# Side-chain requirements of a minibinder against a bacterial GxxExxY protein

The target was a bacterial GxxExxY protein, or possibly one domain of it, with the sequence: MLIICEYNNMEKEILHKNLSYKLNGIFYYIHNKLGRYCSHKQYADAMEIVFKEKRVDYKREIDTPVEFSGELVKGNIIDFLVDNTIPIDIKTEKYITKADFMQMKRYLKATNRKLGIIVNFRQRSLEPKRVINSSGKI

The starting design was a 63-residue minibinder with the sequence: NEEEELEEIDRAIDDVFNQLEQIREQKEKETGVSFLDAEETPEEEAEIERLSKELSELLRKEQ

A model of the two together, with the target as the first chain:
């Protein structure tokens, strides 16, 4: 009886709740200050400034090259990795594509991580998208 | 059951992406230029925003 009650109370925890909540606050702050029509670089630079001010531990610009015609070309970049835990990808597009979503999923699987965030600052109402890899360990 | 519910959510997510792609395809057909270069109508912007919000809700259900 009691063991079954504990299993029934196994609710899904919000992955990296405190960290992702802090990140969302930063995204909303940037969106309110810069609006919708800045460049990708401007949003990334602003985010790095805020990360430094708030003493967020991060790495910037993880390059994933793609092969074309026997040459390596610059691939899609994961813009930030926060606390060695949450990759963040910044978009300045009309909408987030399935390709964008699947790229984040592939990164999470390759790096054994559970949660990534895609944030599209072009949106009028900012809705950071949580991408989940349920088999990840971090 | 839970597996069926997750499959339904995944199909709904894919449907959202398909609807977004249909908006892009229709706009490019109408204008003859890349969707990136085309001006959005207020109606198109509102529909994209609605679909983006729906995507957020569906992703929340997967957690």
């Amino acid at each position: 009886m009691l063991i079954i009650c504990e299993y029934n109370n196994m609710e899904k925890e919000i992955l990296h709740k405190n960290l992702s909540y802090k990140l969302n606050g930063i995204f909303y702050y940037i969106h309110n200050k810069l609006g919708r029509y800045c460049s990708h670089k401007q949003y990334a630079d602003a985010m790095e400034i805020v990360f430094k001010e708030k003493r967020v531990d991060y790495k910037r610009e993880i390059d994933t090259p793609v092969e074309f015609s026997g040459e390596l070309v610059k691939g899609n970049i994961i813009d930030f990795l926060v606390d060695n835990t949450i990759p963040i990808d910044i978009k300045t597009e009309k909408y987030i594509t399935k390709a964008d979503f699947m790229q984040m999923k592939r990164y999470l699987k390759a790096t054994n991580r559970k949660l990534g965030i895609i944030v599209n600052f072009r949106q009028r109402s900012l809705e950071p998208k949580r991408v989940i890899n349920s088999s990840g360990k971090i | 059951n839970e597996e069926e519910e997750l499959e339904e959510i995944d199909r709904a997510i894919d449907d959202v992406f398909n609807q977004l792609e249909q908006i892009r395809e229709q706009k490019e057909k109408e204008t003859g230029v890349s969707f990136l270069d085309a001006e959005e109508t207020p109606e198109e912007e509102a529909e994209i925003e609605r679909l983006s919000k729906e995507l957020s809700e569906l992703l929340r259900k997967e957690q």

The site on the target was rich in basic residues. It comprised a loop from K94 to T97, the helical residues K98 and F101, further loop residues (R36, Q123, R124, S125 and E127), and the strand residues K129, R130 and I132. The binder met this surface with two helices and their connecting loop.

Each design was made from the best one so far, termed the template. Throughout, replaced residues belong to the binder and their contact partners to the target. All structures and changes in binding were computational predictions, not experimental observations.

## The second helix and the connecting loop

The first design carried E8A+S52D. E8, in the first helix, had no persistent partner, whereas S52, in the second, hydrogen-bonded to target Q123 and K129. The predicted consequence was strengthened binding, and the design became the template. D52 kept the bond to Q123 and formed a salt bridge with K129, despite the like charge of target E127 nearby. Binder E49 exchanged its earlier contacts for a salt bridge with target R124. The added charge pairing probably explained the gain, although S52D was not tested alone.

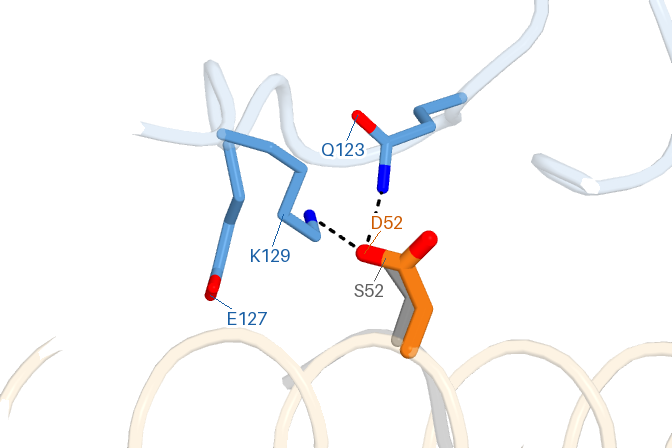
S52D beside target Q123, E127 and K129, with the old side chain gray, the new one orange and target residues blue. These views use one predicted model apiece and draw its polar contacts as dashes; the description keeps to bonds found in a majority of the models.

E40L altered a loop glutamate that lay against target K94. Set against the template, this variant was predicted to be a stronger binder, and it was carried forward. L40 still rested on K94, binder L36 gained a backbone hydrogen bond to that lysine, and binder I48 packed against target Y95. Leucine may have suited the hydrocarbon portion of the lysine side chain and helped to settle the loop.

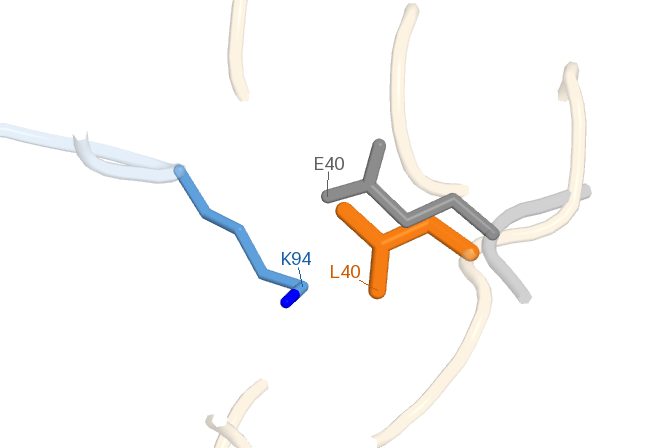
E40L beside target K94.

D52V replaced the aspartate that bonded to target Q123 and paired with K129. Its modelled effect was a severe impairment, and the template was kept. The binder could not be placed reliably on the target. Valine offers neither a charge nor side-chain hydrogen bonds, and its branched, nonpolar shape probably fitted poorly at this polar site.

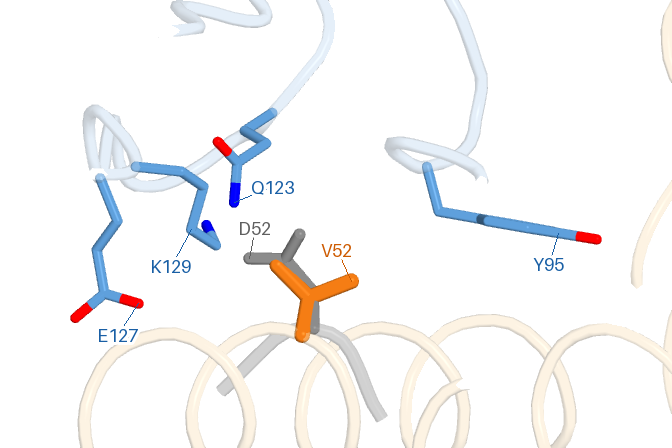
D52V among target Y95, Q123, E127 and K129.

## The surface around target Y95 and F101

In L20A+R24Y+L55N+L59I, both helices were altered. L20 had packed against target Y95 and made a backbone hydrogen bond to it, while R24 grazed the same residue. L55 and L59 had lain against target K129, with L59 also reaching F101. The computed consequence was greatly weakened binding, and the design was set aside. No dependable arrangement emerged. Removing three interface leucines plausibly cost too much nonpolar packing, but their separate effects were unresolved.

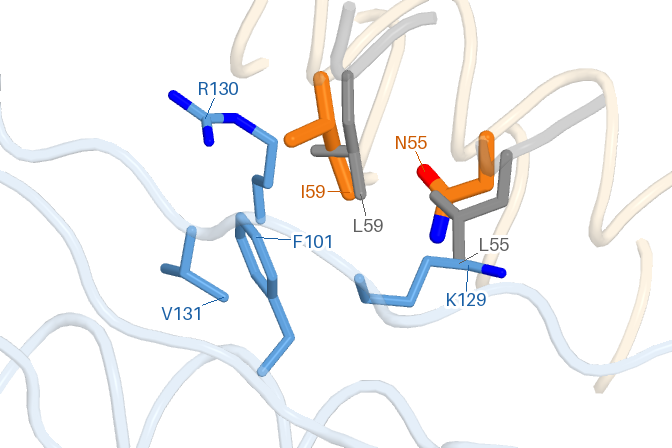
L59I and L55N with target F101, K129, R130 and V131.

F17Y+F35I changed two phenylalanines. F17, in the first helix, had rested on target T97, K98 and F101, while F35, in the loop, lay against K94 and Y95 with a backbone hydrogen bond to K94. Relative to the template, the variant was predicted to be a far weaker binder and was not retained. Y17 kept the same partners, but I35 no longer reached Y95. Binder L20 lost its bond to Y95, and binder L55 and L59 left target K129. Losing the loop's aromatic ring, adding a hydroxyl at position 17, or both may have loosened the fit.

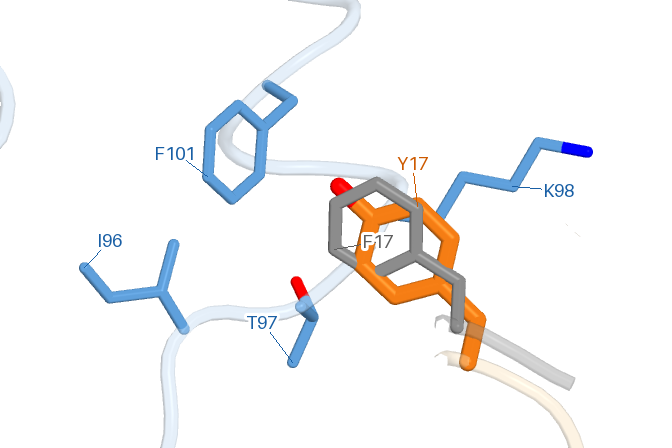
F17Y with target I96, T97, K98 and F101.

F17D+S56N replaced the ring lying on target T97, K98 and F101, together with a serine hydrogen-bonded to K129. A large impairment was the expected result, so the template stood. The model found no convincing placement. Although aspartate might in principle pair with K98, it probably could not substitute for a broad nonpolar ring, and S56N may have added to the loss.

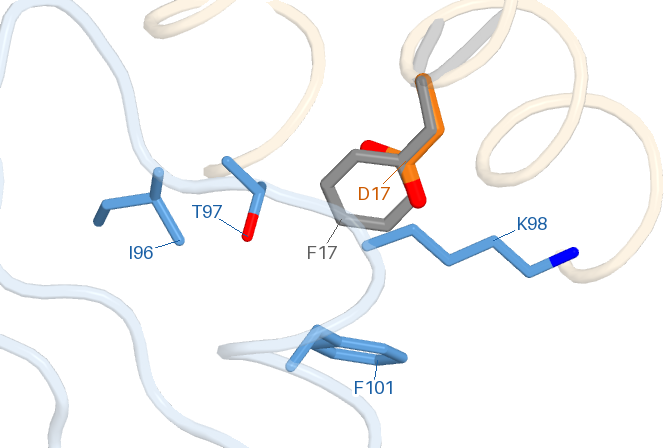
F17D, overlaid on the template's pose, with target I96, T97, K98 and F101.

## The C-terminus and the first helix

S34P+L36E+E62Q+Q63E combined replacements in the loop and at the C-terminus. S34 had no lasting contact, L36 made a backbone hydrogen bond to target K94, and E62 only brushed K105. Q63 hydrogen-bonded to target R130 and lay against R130 and I132. The predicted consequence was stronger binding, and this design became the template. E63 preserved the packing and formed a salt bridge with R130, E36 kept the backbone bond, and P34 and Q62 had no steady partners. The salt bridge was the most visible explanation, though none of the replacements was isolated.

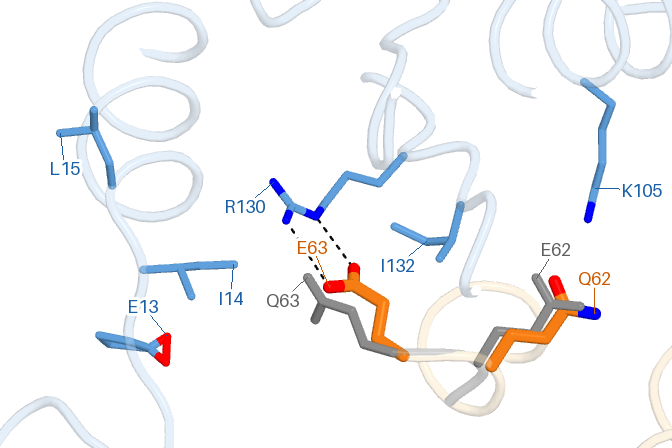
Q63E and E62Q with target residues including K105, R130 and I132.

L20I exchanged the leucine on target Y95 for its isomer. Compared with the template, the variant was a weaker binder in the model and was dropped. I20 still packed against Y95, but the backbone hydrogen bond was gone. Since size and hydrophobicity barely changed, branching closer to the main chain probably disturbed the local geometry.

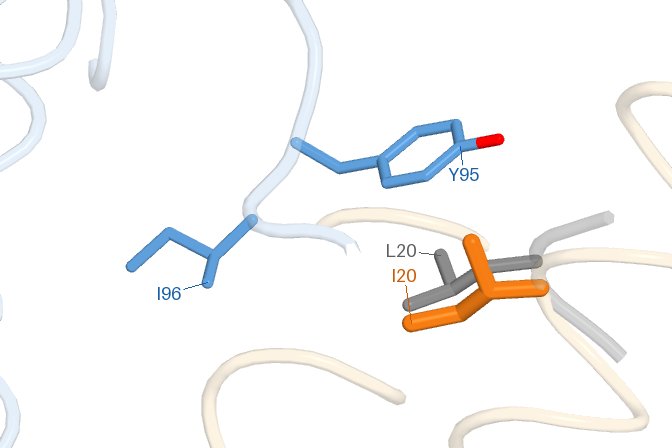
L20I beside target Y95 and I96.

F17A+A38V altered the phenylalanine on target T97, K98 and F101 and a loop alanine with a backbone hydrogen bond to K94. The prediction was a marked impairment, leaving the template unchanged. V38 retained its bond, but A17 merely grazed K98. Binder L20 lost its bond to target Y95, I48 left that tyrosine, and E63 stopped packing against target R130. New contacts from binder L55 to target F101 and from E63 to the backbone of target L15 apparently could not offset the missing ring.

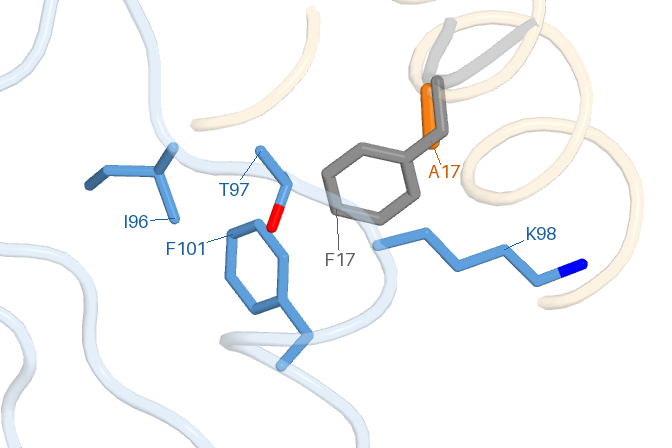
F17A with target I96, T97, K98 and F101.

F17Y+Q62L again added a hydroxyl to the ring on target T97, K98 and F101, this time alongside replacement of a glutamine with no stable contact. The modelled consequence was weakened binding, and the design was not kept. Y17 touched T97 and K98 but not F101, L62 remained unengaged, and binder L20 lost its bond to target Y95. This suggested that the hydroxyl was itself unfavorable, and that F35I had contributed to the larger loss with F17Y+F35I, although the templates differed.

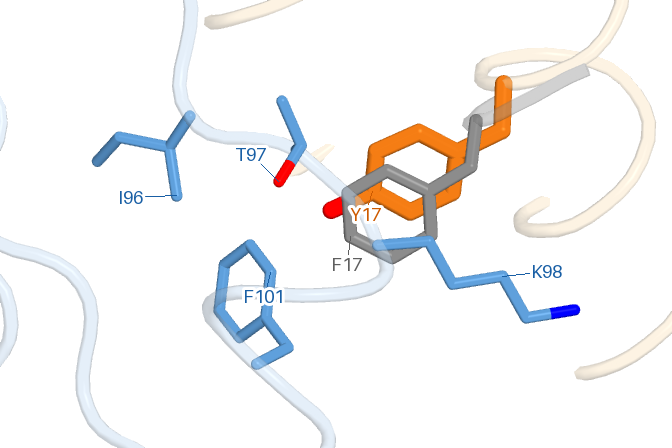
F17Y beside target I96, T97, K98 and F101.

## Contacts along the target's loops and strand

L20P+D37L+D52T+L55G spanned the interface. L20 had engaged target Y95, D37 had skimmed K94, D52 had bonded to Q123 and K129, and L55 had lain against K129. Set against the template, the variant was computed to be a much weaker binder and was discarded. Its position on the target was undetermined. Proline and glycine both tend to destabilize helices, so damage to the fold may have compounded removal of the charge at position 52.

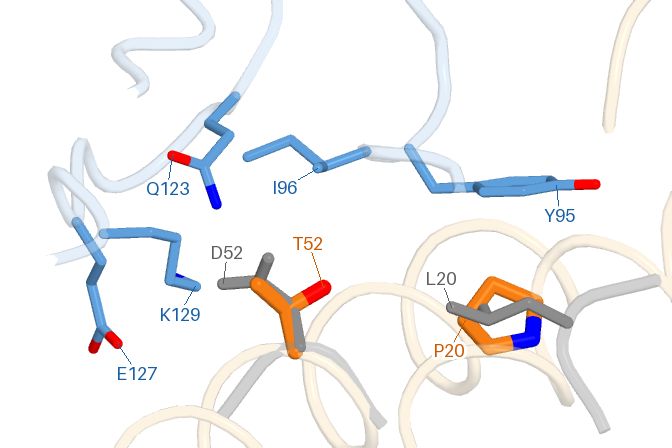
D52T and L20P, overlaid on the template's pose, with target Y95, I96, Q123, E127 and K129.

F35E+L40F+E45Q+E63S involved two loop residues on target K94, of which F35 also covered Y95. E45 had lightly contacted target R36 and R124, while E63 paired with R130 and reached I132. A substantial impairment was predicted, and the template was retained. F40 stayed on K94, but E35 kept only its backbone bond, Q45 had no regular partner, and S63 scarcely reached R130 and I132. Binder L20 and E36 lost their backbone bonds, although binder I13 gained packing on target F101. Loss of the ring at position 35 and the salt bridge at position 63 seemed the likeliest causes.

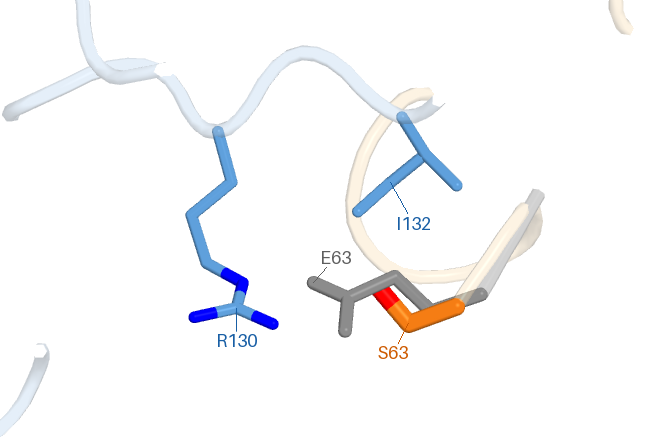
E63S beside target R130 and I132.

In D14M+L20V+K53E+L59K, the original D14 had formed a salt bridge with target K98, and L20 had engaged Y95. K53 had brushed target S125 and E127, and L59 had packed against F101 and K129. The expected consequence was sharply weakened binding, and the design was rejected. No reliable complex was obtained. Removing the acid beside K98 and placing a positive charge near K129 were both plausible liabilities, as was a valine branched like the earlier isoleucine at position 20.

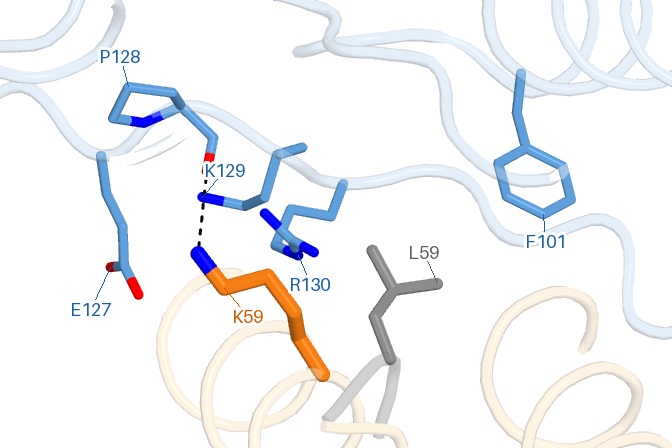
L59K with target F101, E127, P128, K129 and R130.

D52N+L59F neutralized the aspartate bonded to target Q123 and K129 and enlarged the leucine on F101 and K129. The variant was predicted to bind far more weakly than the template, which was kept. The binder shifted, so that N52 lay against target Y95 and F59 reached R130 as well as F101 and K129. Binder D10, I13 and F17 gained contacts with target K105, F101 and I96, respectively, but binder L20 left Y95 and F35 lost its backbone bond to target K94. The missing charge or the added bulk may have displaced the binder into a poorer arrangement.

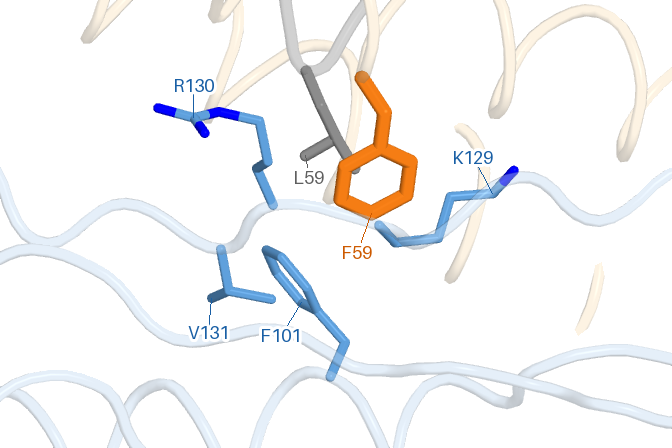
L59F with target F101, K129, R130 and V131.

F17K+E36D+L40F+S56D changed the ring on target T97, K98 and F101, two loop residues contacting K94, and the serine hydrogen-bonded to E127 and K129. The calculation indicated a severe impairment, and the design went no further. It yielded no trustworthy binding geometry. Repulsion was a reasonable inference, since binder K17 would have faced target K98 and binder D56 would have faced target E127, with the aromatic packing also removed.

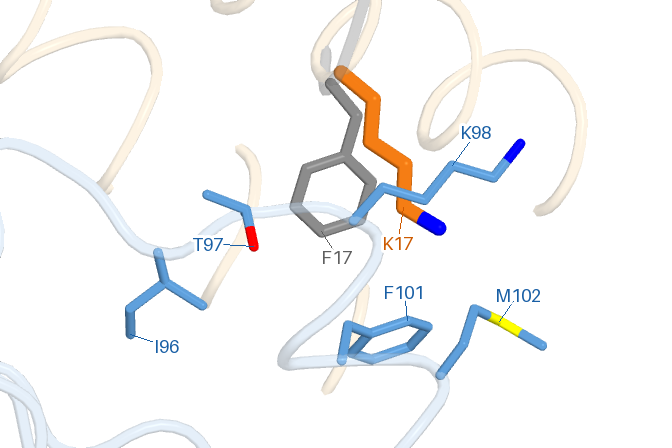
F17K, overlaid on the template's pose, with target I96, T97, K98, F101 and M102.

E45L+D52A removed two acids from the second helix, E45 at the margin of target R36 and R124, and D52 at Q123 and K129. The predicted consequence was weaker binding, so the template remained. L45 made no sustained contact, and A52 only grazed Q123 and K129. Binder E49 lost its salt bridge to target R124, and A38 its backbone bond to target K94. Lost charge pairing probably contributed. The penalty was smaller than for D52V on an earlier template, perhaps because alanine is compact and favors helices.

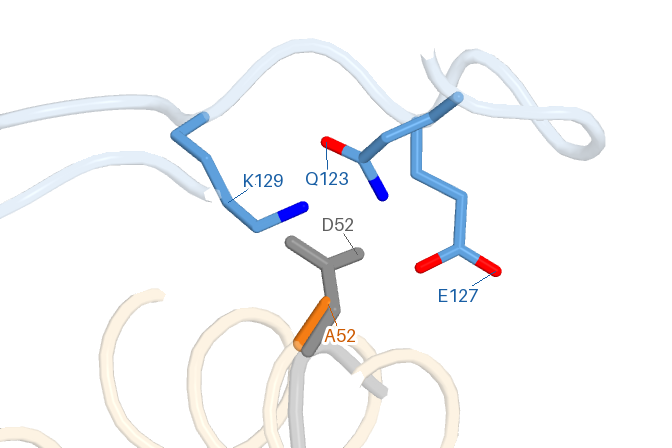
D52A with target Q123, E127 and K129.

D14N+L59Y+Q62R+E63Q replaced the acids paired with target K98 and R130, the leucine on F101 and K129, and the unengaged Q62. Against the template, this variant was modelled as a far weaker binder and was not adopted. It had no well-defined placement. Neutralizing the acids while adding an arginine probably reduced attraction to the basic site, and tyrosine may have been too bulky at position 59.

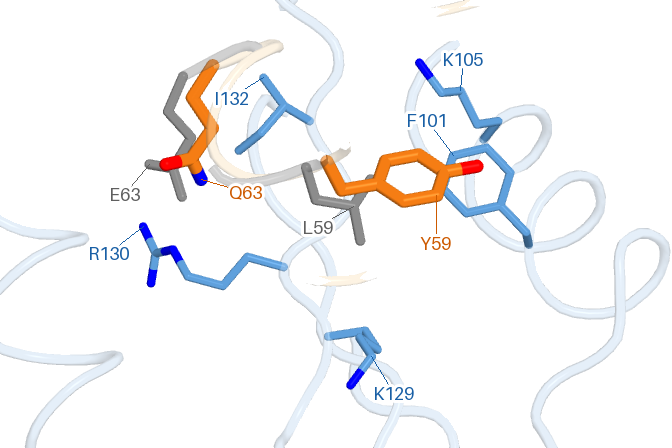
L59Y and E63Q, overlaid on the template's pose, with target F101, K105, K129, R130 and I132.

E21V altered a first-helix glutamate that made glancing contact with target Y95. The predicted effect on binding was essentially neutral, and the template was kept. V21 touched Y95 just as lightly, which suggested that this position was too peripheral for the change in chemistry to matter much.

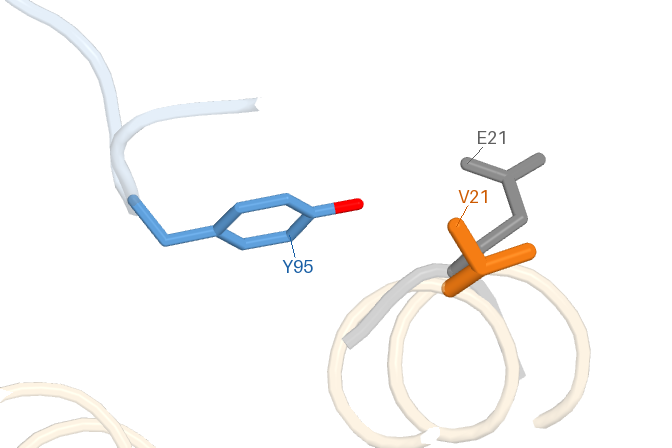
E21V beside target Y95.

## The interface as a whole

The best design carried E8A+S34P+L36E+E40L+S52D+E62Q+Q63E. It was predicted to bind far better than the starting design, and its interface was modelled with confidence.

Its sequence was: NEEEELEAIDRAIDDVFNQLEQIREQKEKETGVPFEDAELTPEEEAEIERLDKELSELLRKQE

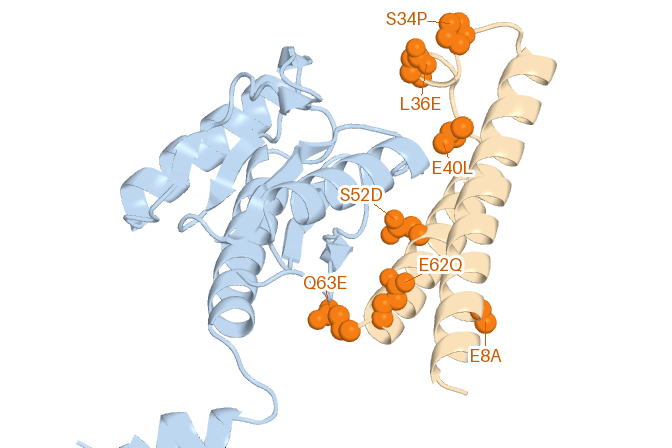
The whole final complex, with the target pale blue, the binder pale orange and side chains that differ from the start as orange spheres.

The predictions favored closely fitted nonpolar side chains on the target's aromatic residues and lysine stems. In the binder, these were phenylalanine at position 17 against target T97, K98 and F101, leucine at 20 against Y95, phenylalanine at 35 against K94 and Y95, and leucine at 40 against K94, which the loop also held through backbone hydrogen bonds. Leucines at 55 and 59 covered target K129, although their importance was inferred only from combined replacements.

Around this packing, the predictions favored acids facing the target's bases, with binder D14, E49, D52 and E63 paired with target K98, R124, K129 and R130, respectively. The small polar S56 of the binder bonded to target E127 and K129, and position 21 tolerated valine. Isoleucine at 20 and valine at 52 were each disfavored alone. Judging from the combined designs, the other changes to avoid were replacing either phenylalanine, neutralizing the paired acids, adding bulk or positive charge at 59, and introducing proline or glycine into the helices.